# Redesigning a nanobody against ribonuclease VapC

Target, the bacterial ribonuclease VapC: MSWLLDTCILSELARSQPNPHVLGWISGLPNEALFVSVLTLGEIRKEVEKLSQGTRKERLRLWLEHDLVHWFEGRILPVDQGVANQWGELLAMLGRTVPAIDSLLAATALHHGLQLVTRDEKDFAFPGLVVFNPWSFS

Starting nanobody: EVQLVESGGGLVQPGGSLTLSCAASGFLVIFAEMAWYRQAPGKKRELVAGIYSINDTEYMDSVKGRFTISRDNAKNSVYLQMNSLRAEDTAVYYCAAALVFDDEPAYWGQGTLVTVSS

The site was mostly helical. On the target, Leu10, Leu13, Ala14, Leu60, Trp63 and Trp71 formed a hydrophobic surface, bordered by Arg56, Arg59, Asp67 and a loop from Arg15 to Pro18. All structures and changes in binding here came from computation, not experiment. Numbering is sequential along each chain and follows no antibody scheme. The parent sequence means the best design going into a trial.

## Trial 1

The binder received tryptophan in place of Phe101 and threonine in place of Pro105, both in CDR3. Phe101 had rested against target Ala14, Leu60 and Trp63, while Pro105 had no lasting partner. Predicted binding rose, and both substitutions were kept.

Trp101 retained those contacts, reached target Glu47 and Val48, and made a backbone hydrogen bond to Arg56. Thr105 stayed clear of the target. The larger ring may have helped, but its effect was not isolated.

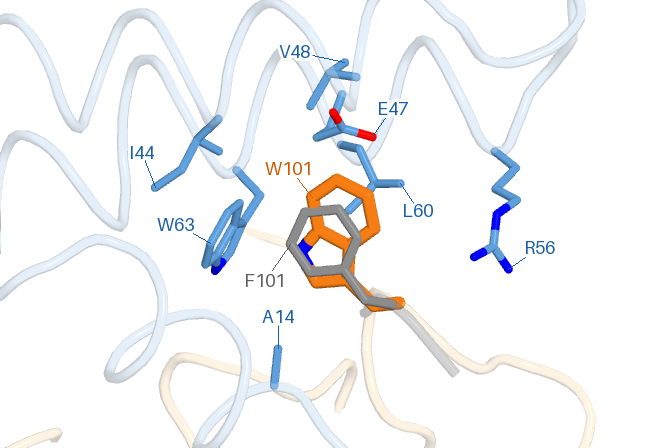
Tryptophan in place of Phe101 near target Ala14, Val48, Leu60 and Trp63, with the old side chain gray, the new one orange and target residues blue. Dashes in these pictures mark polar contacts in a single prediction; a bond that most other predictions lack is treated as absent in the text.

## Trial 2

Glutamate went in place of Ile54 in CDR2, and glycine in place of Leu99 in CDR3. Ile54 had touched target Asp67 and His70, and Leu99 had touched Ser16. The predicted effect on binding was an improvement, and both were carried forward.

Glu54 kept a backbone hydrogen bond to target Asp67, despite their like charges, and hydrogen-bonded to His70. Gly99 made a backbone hydrogen bond to target Ser16, perhaps because losing the side chain allowed a closer approach.

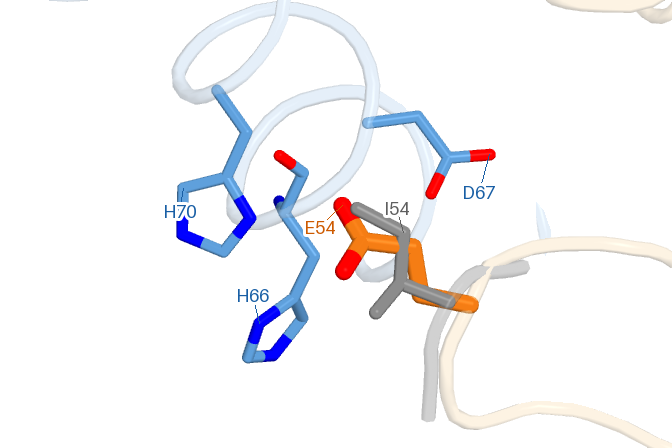
Glutamate in place of Ile54, beside target His66, Asp67 and His70.

## Trial 3

CDR2 took aspartate in place of Tyr52 and methionine in place of Glu58. Tyr52 had lain against target Arg59, with which Glu58 formed a salt bridge. Together, the substitutions appeared to disfavor predicted binding strongly, and they were discarded.

No reliable pose emerged. Removing both an aromatic partner and a salt bridge from one arginine was a plausible cause.

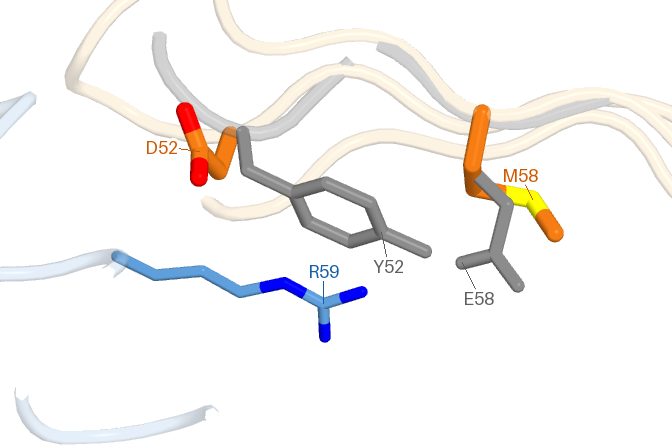
Aspartate in place of Tyr52 and methionine in place of Glu58, overlaid on the parent's pose near target Arg59.

## Trial 4

Arginine went in place of both Ser53 in CDR2 and Trp101. Ser53 had touched target Leu62 and Trp63, while Trp101 lay against Ala14, Glu47, Val48 and Leu60. Predicted binding dropped sharply, so the parent sequence stood.

The variant could not be placed with confidence. Either arginine might have been costly, since both brought a long, charged side chain to largely hydrophobic surroundings.

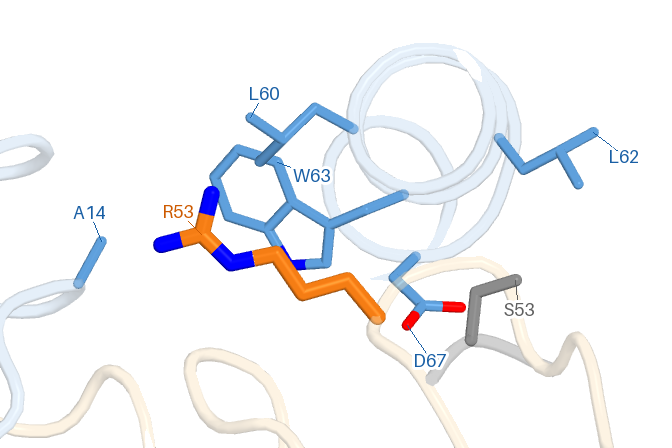
Arginine in place of Ser53, overlaid on the parent's pose near target Leu62 and Trp63.

## Trial 5

Isoleucine went in place of both Glu54, which had hydrogen-bonded to target Asp67 and His70, and Gly99, which had bonded to Ser16. The computed effect on binding was a reduction, and neither was kept.

Ile54 held the backbone bond to target Asp67 but merely rested against His70. Ile99 touched target Ser16 without glycine's hydrogen bond, and binder Asp56 lost a salt bridge to target Arg59. These missing polar contacts could explain the decline.

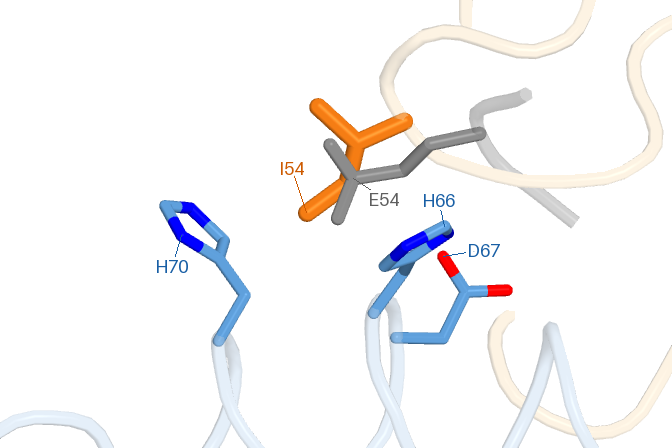
Isoleucine in place of Glu54, beside target His66, Asp67 and His70.

## Trial 6

CDR2 received arginine in place of Tyr52, a partner of target Arg59, and glutamate in place of Asn55, which had grazed target His66. The pair appeared to disfavor modelled binding and was set aside.

Glu55 settled against target His66. Arg52 still touched target Arg59, putting two positive charges together, and binder Asp56 lost its bridge to that arginine. Repulsion or loss of the tyrosine ring probably contributed.

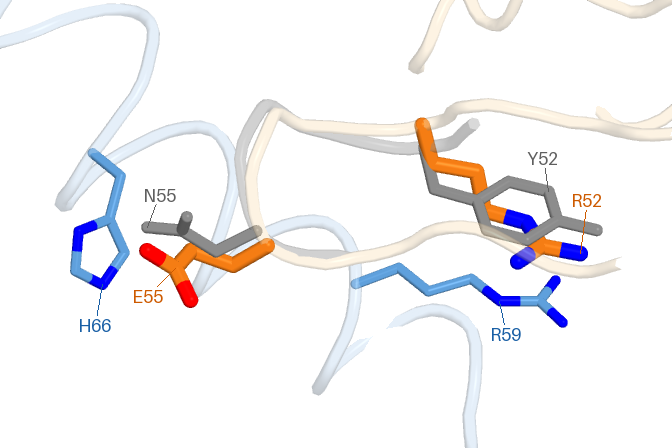
Arginine in place of Tyr52 and glutamate in place of Asn55, near target Arg59 and His66.

## Trial 7

Leucine went in place of Ile30 in CDR1, and isoleucine in place of Glu54. Ile30 had contacted target Trp63, Asp67 and Trp71, while Glu54 bonded to Asp67 and His70. Predicted binding stayed about level, and the parent sequence was retained.

Leu30 reproduced the old contacts, and Ile54 touched target His66 while keeping the backbone bond to Asp67. Glutamate therefore seemed dispensable, pointing to Ile99 as the likelier problem in trial 5.

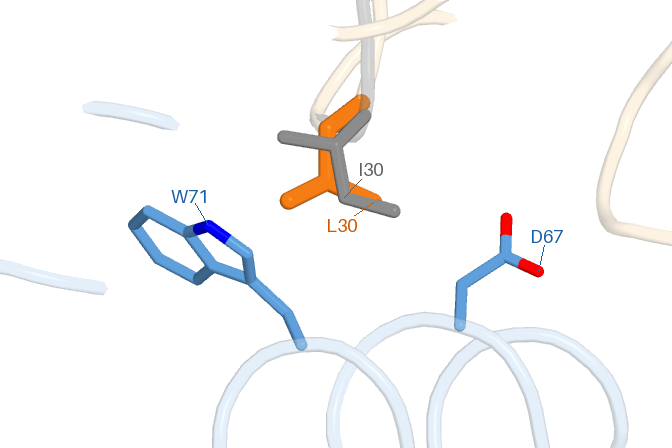
Leucine in place of Ile30, beside target Asp67 and Trp71.

## Trial 8

The binder took aspartate in place of Glu58, which had paired with target Arg59, and isoleucine in place of Gly99, which had bonded to target Ser16. Against the parent sequence, the predicted effect was a reduction in binding, and both were dropped.

Asp58 made no persistent contact, presumably being too short for the salt bridge. Ile99 again lacked glycine's backbone bond. Either loss could have mattered.

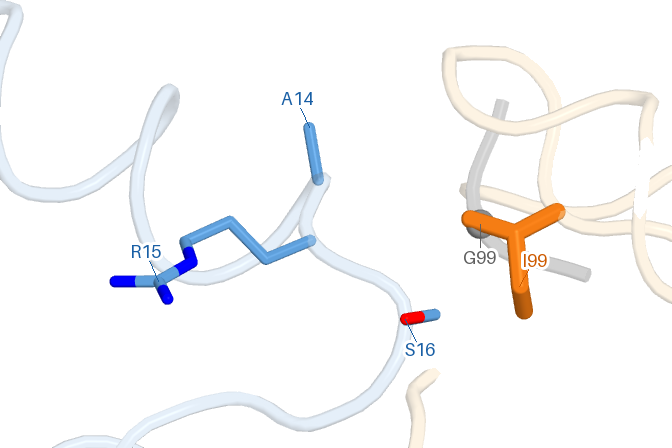
Isoleucine in place of Gly99, near target Ala14, Arg15 and Ser16.

## Trial 9

Isoleucine went in place of Glu54, the partner of target Asp67 and His70, and alanine in place of Trp101, which had covered target Ala14, Glu47, Val48 and Leu60. The combination appeared roughly binding-neutral in the prediction and was not adopted.

Ile54 kept only its backbone bond. Ala101 lost most of the ring's packing but preserved backbone hydrogen bonds to target Ala14 and Arg56, suggesting that the main chain mattered more here than bulk.

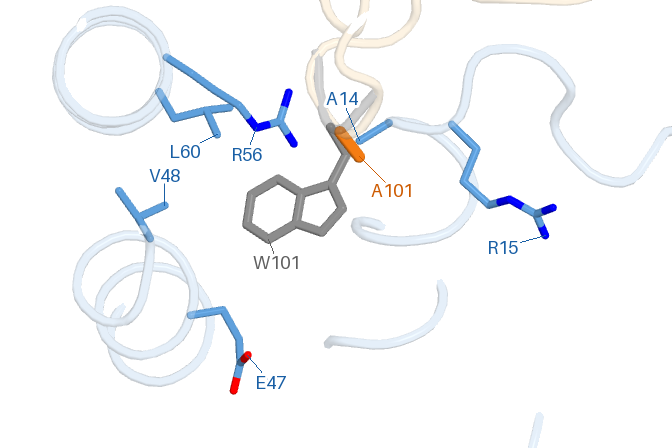
Alanine in place of Trp101, near target Ala14, Val48, Arg56 and Leu60.

## Trial 10

Leucine in place of Ile30 was paired with valine in place of Asn55. Ile30 had met target Trp63, Asp67 and Trp71, whereas Asn55 only brushed His66. Predicted binding rose, and both joined the parent sequence.

Leu30 made the same contacts as before, while Val55 nestled against target Leu62 and His66. Binder Phe27 and Leu28 also gained contacts, but had done so in trial 7 without a net benefit. Valine's hydrophobic packing was thus the likelier contributor, though it was not tested alone.

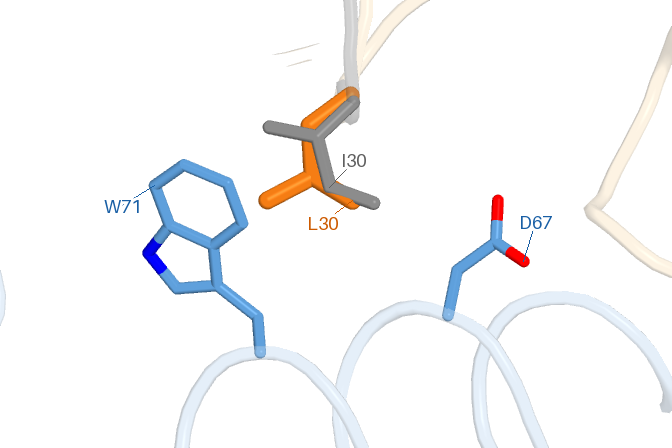
Leucine in place of Ile30, with target Asp67 and Trp71.

## Trial 11

Tryptophan went in place of Phe31 in CDR1, and leucine in place of Glu104 in CDR3. Phe31 had sat among target Leu10, Leu13, Ala14, Trp63 and Leu68, while Glu104 had no regular partner. The modelled effect on binding was a reduction, so neither was kept.

Trp31 touched the same residues, Leu104 remained free, and binder Leu28 lost target Leu13. The bigger ring may have crowded the pocket, but the contacts gave no clear explanation.

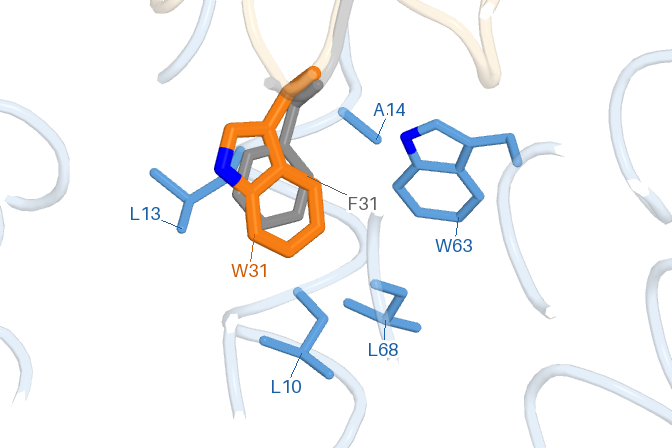
Tryptophan in place of Phe31, among target Leu10, Leu13, Ala14, Trp63 and Leu68.

## Trial 12

CDR2 took lysine in place of Ser53 and tryptophan in place of Asp56, which had touched target Trp63 and Leu62 respectively. Together they appeared to disfavor predicted binding heavily and were rejected.

Lys53 contacted target Leu62, Trp63 and His66, and Trp56 stayed on Leu62, but binder Glu54 and Val55 lost packing. The added bulk probably displaced the loop. As in trial 4, a long cationic residue at position 53 accompanied a large loss.

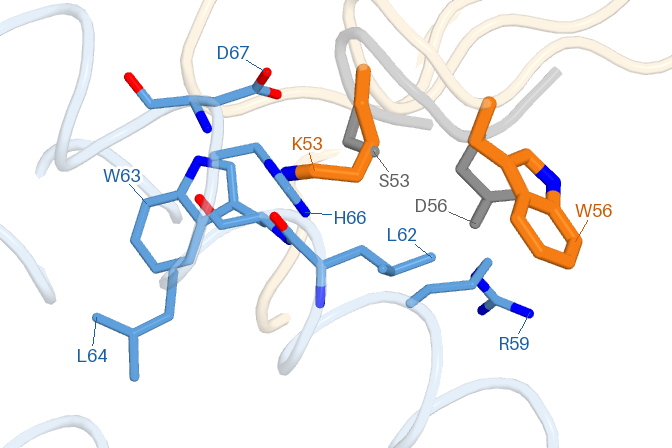
Lysine in place of Ser53 and tryptophan in place of Asp56, near target Leu62, Trp63 and His66.

## Trial 13

CDR3 received glutamate in place of Asp102 and proline in place of Asp103. Asp102 had only skimmed target Arg15, Ser16 and Arg56, while Asp103 formed a salt bridge with Arg56. Computed binding rose, and both were kept.

Glu102 formed a salt bridge with target Arg15 and hydrogen bonds with Ser16, and Pro103 leaned on Arg56. Binder Thr105 also gained a backbone bond to target Ser16. Glutamate's longer reach and proline's rigidity may have outweighed the lost bridge.

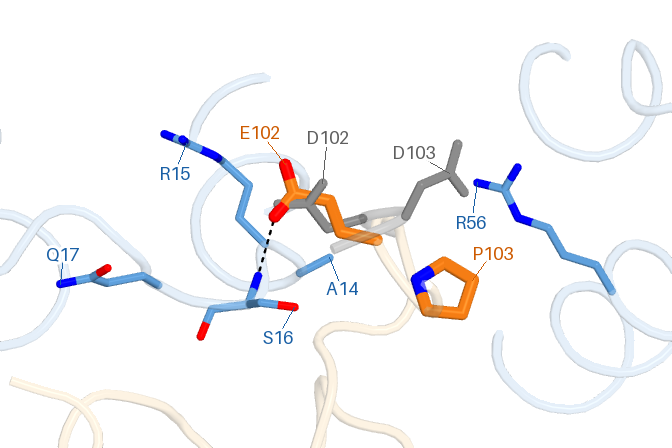
Glutamate in place of Asp102 and proline in place of Asp103, near target Arg15, Ser16 and Arg56.

## Trial 14

Valine went in place of Leu28 in CDR1, and glutamate in place of Gly99. Leu28 had touched target Leu13 and Leu23, and Gly99 had bonded to Ser16. The predicted effect on binding was a large reduction, and the parent sequence stood.

Val28 reached only target Leu13. Glu99 touched target Arg15 and hydrogen-bonded to Ser16, but binder Val100 lost its backbone bond to target Ala14. A side chain at position 99 may again have hindered close backbone contact.

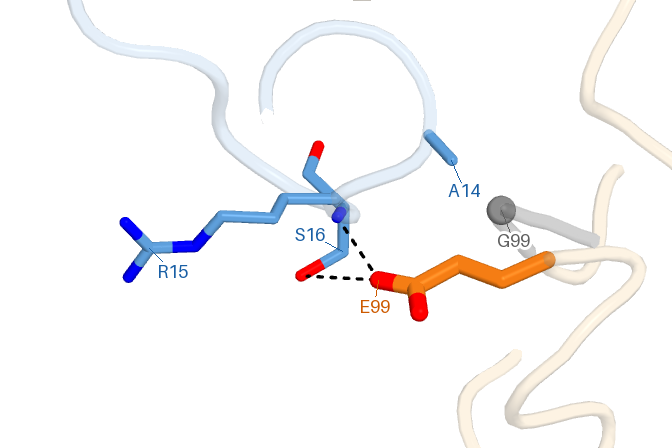
Glutamate in place of Gly99, near target Ala14, Arg15 and Ser16.

## Trial 15

The binder took phenylalanine in place of Leu28, which had lain on target Leu13 and Leu23, and valine in place of Thr105, which had bonded to target Ser16. The pair appeared to disfavor predicted binding and was discarded.

Phe28 kept target Leu13 but traded Leu23 for Ile26 and Ser27, while Val105 lost hold of the target. Either a poorer ring fit or the missing hydrogen bond could have been responsible.

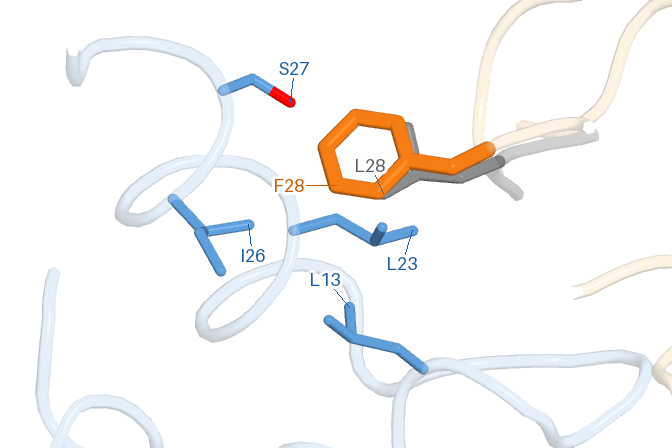
Phenylalanine in place of Leu28, near target Leu13, Leu23, Ile26 and Ser27.

## What this target wants from a binder

The best design came from trial 13 and was predicted to bind far better than the start. It carried Leu30, Glu54, Val55, Gly99, Trp101, Glu102, Pro103 and Thr105.

Final sequence: EVQLVESGGGLVQPGGSLTLSCAASGFLVLFAEMAWYRQAPGKKRELVAGIYSEVDTEYMDSVKGRFTISRDNAKNSVYLQMNSLRAEDTAVYYCAAAGVWEPETAYWGQGTLVTVSS

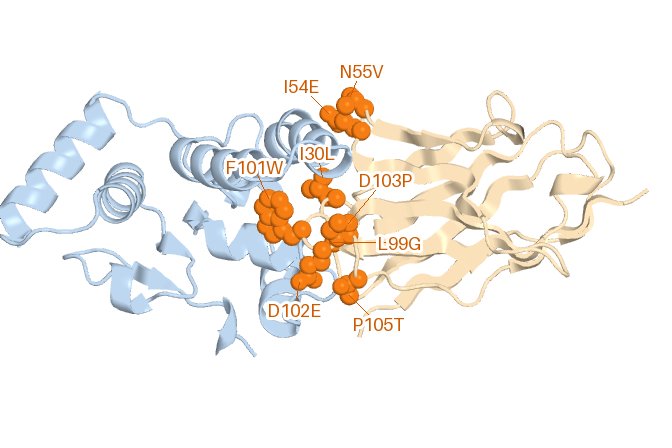
The final complex, with the target pale blue, the binder pale orange and side chains that differ from the start as orange spheres.

Substitutions always came in pairs, so preferences at single positions remain inferences. In CDR1, the predictions favored Leu28, leucine or isoleucine at 30, and Phe31 on the target's hydrophobic surface. In CDR2, they favored a small Ser53, a hydrophobic Val55, and Tyr52 and Glu58 around target Arg59. In CDR3, they favored backbone bonds from Gly99, Val100, Trp101 and Thr105 to target Ala14 or Ser16, with Glu102 reaching target Arg15 and Pro103 against target Arg56. Binder position 54 seemed to tolerate isoleucine, and 101 alanine.

The predictions disfavored binders with bulky side chains at 99, long cationic ones at 53, charge at 52, a larger ring at 31, a smaller or larger residue at 28, or no glutamate at 58.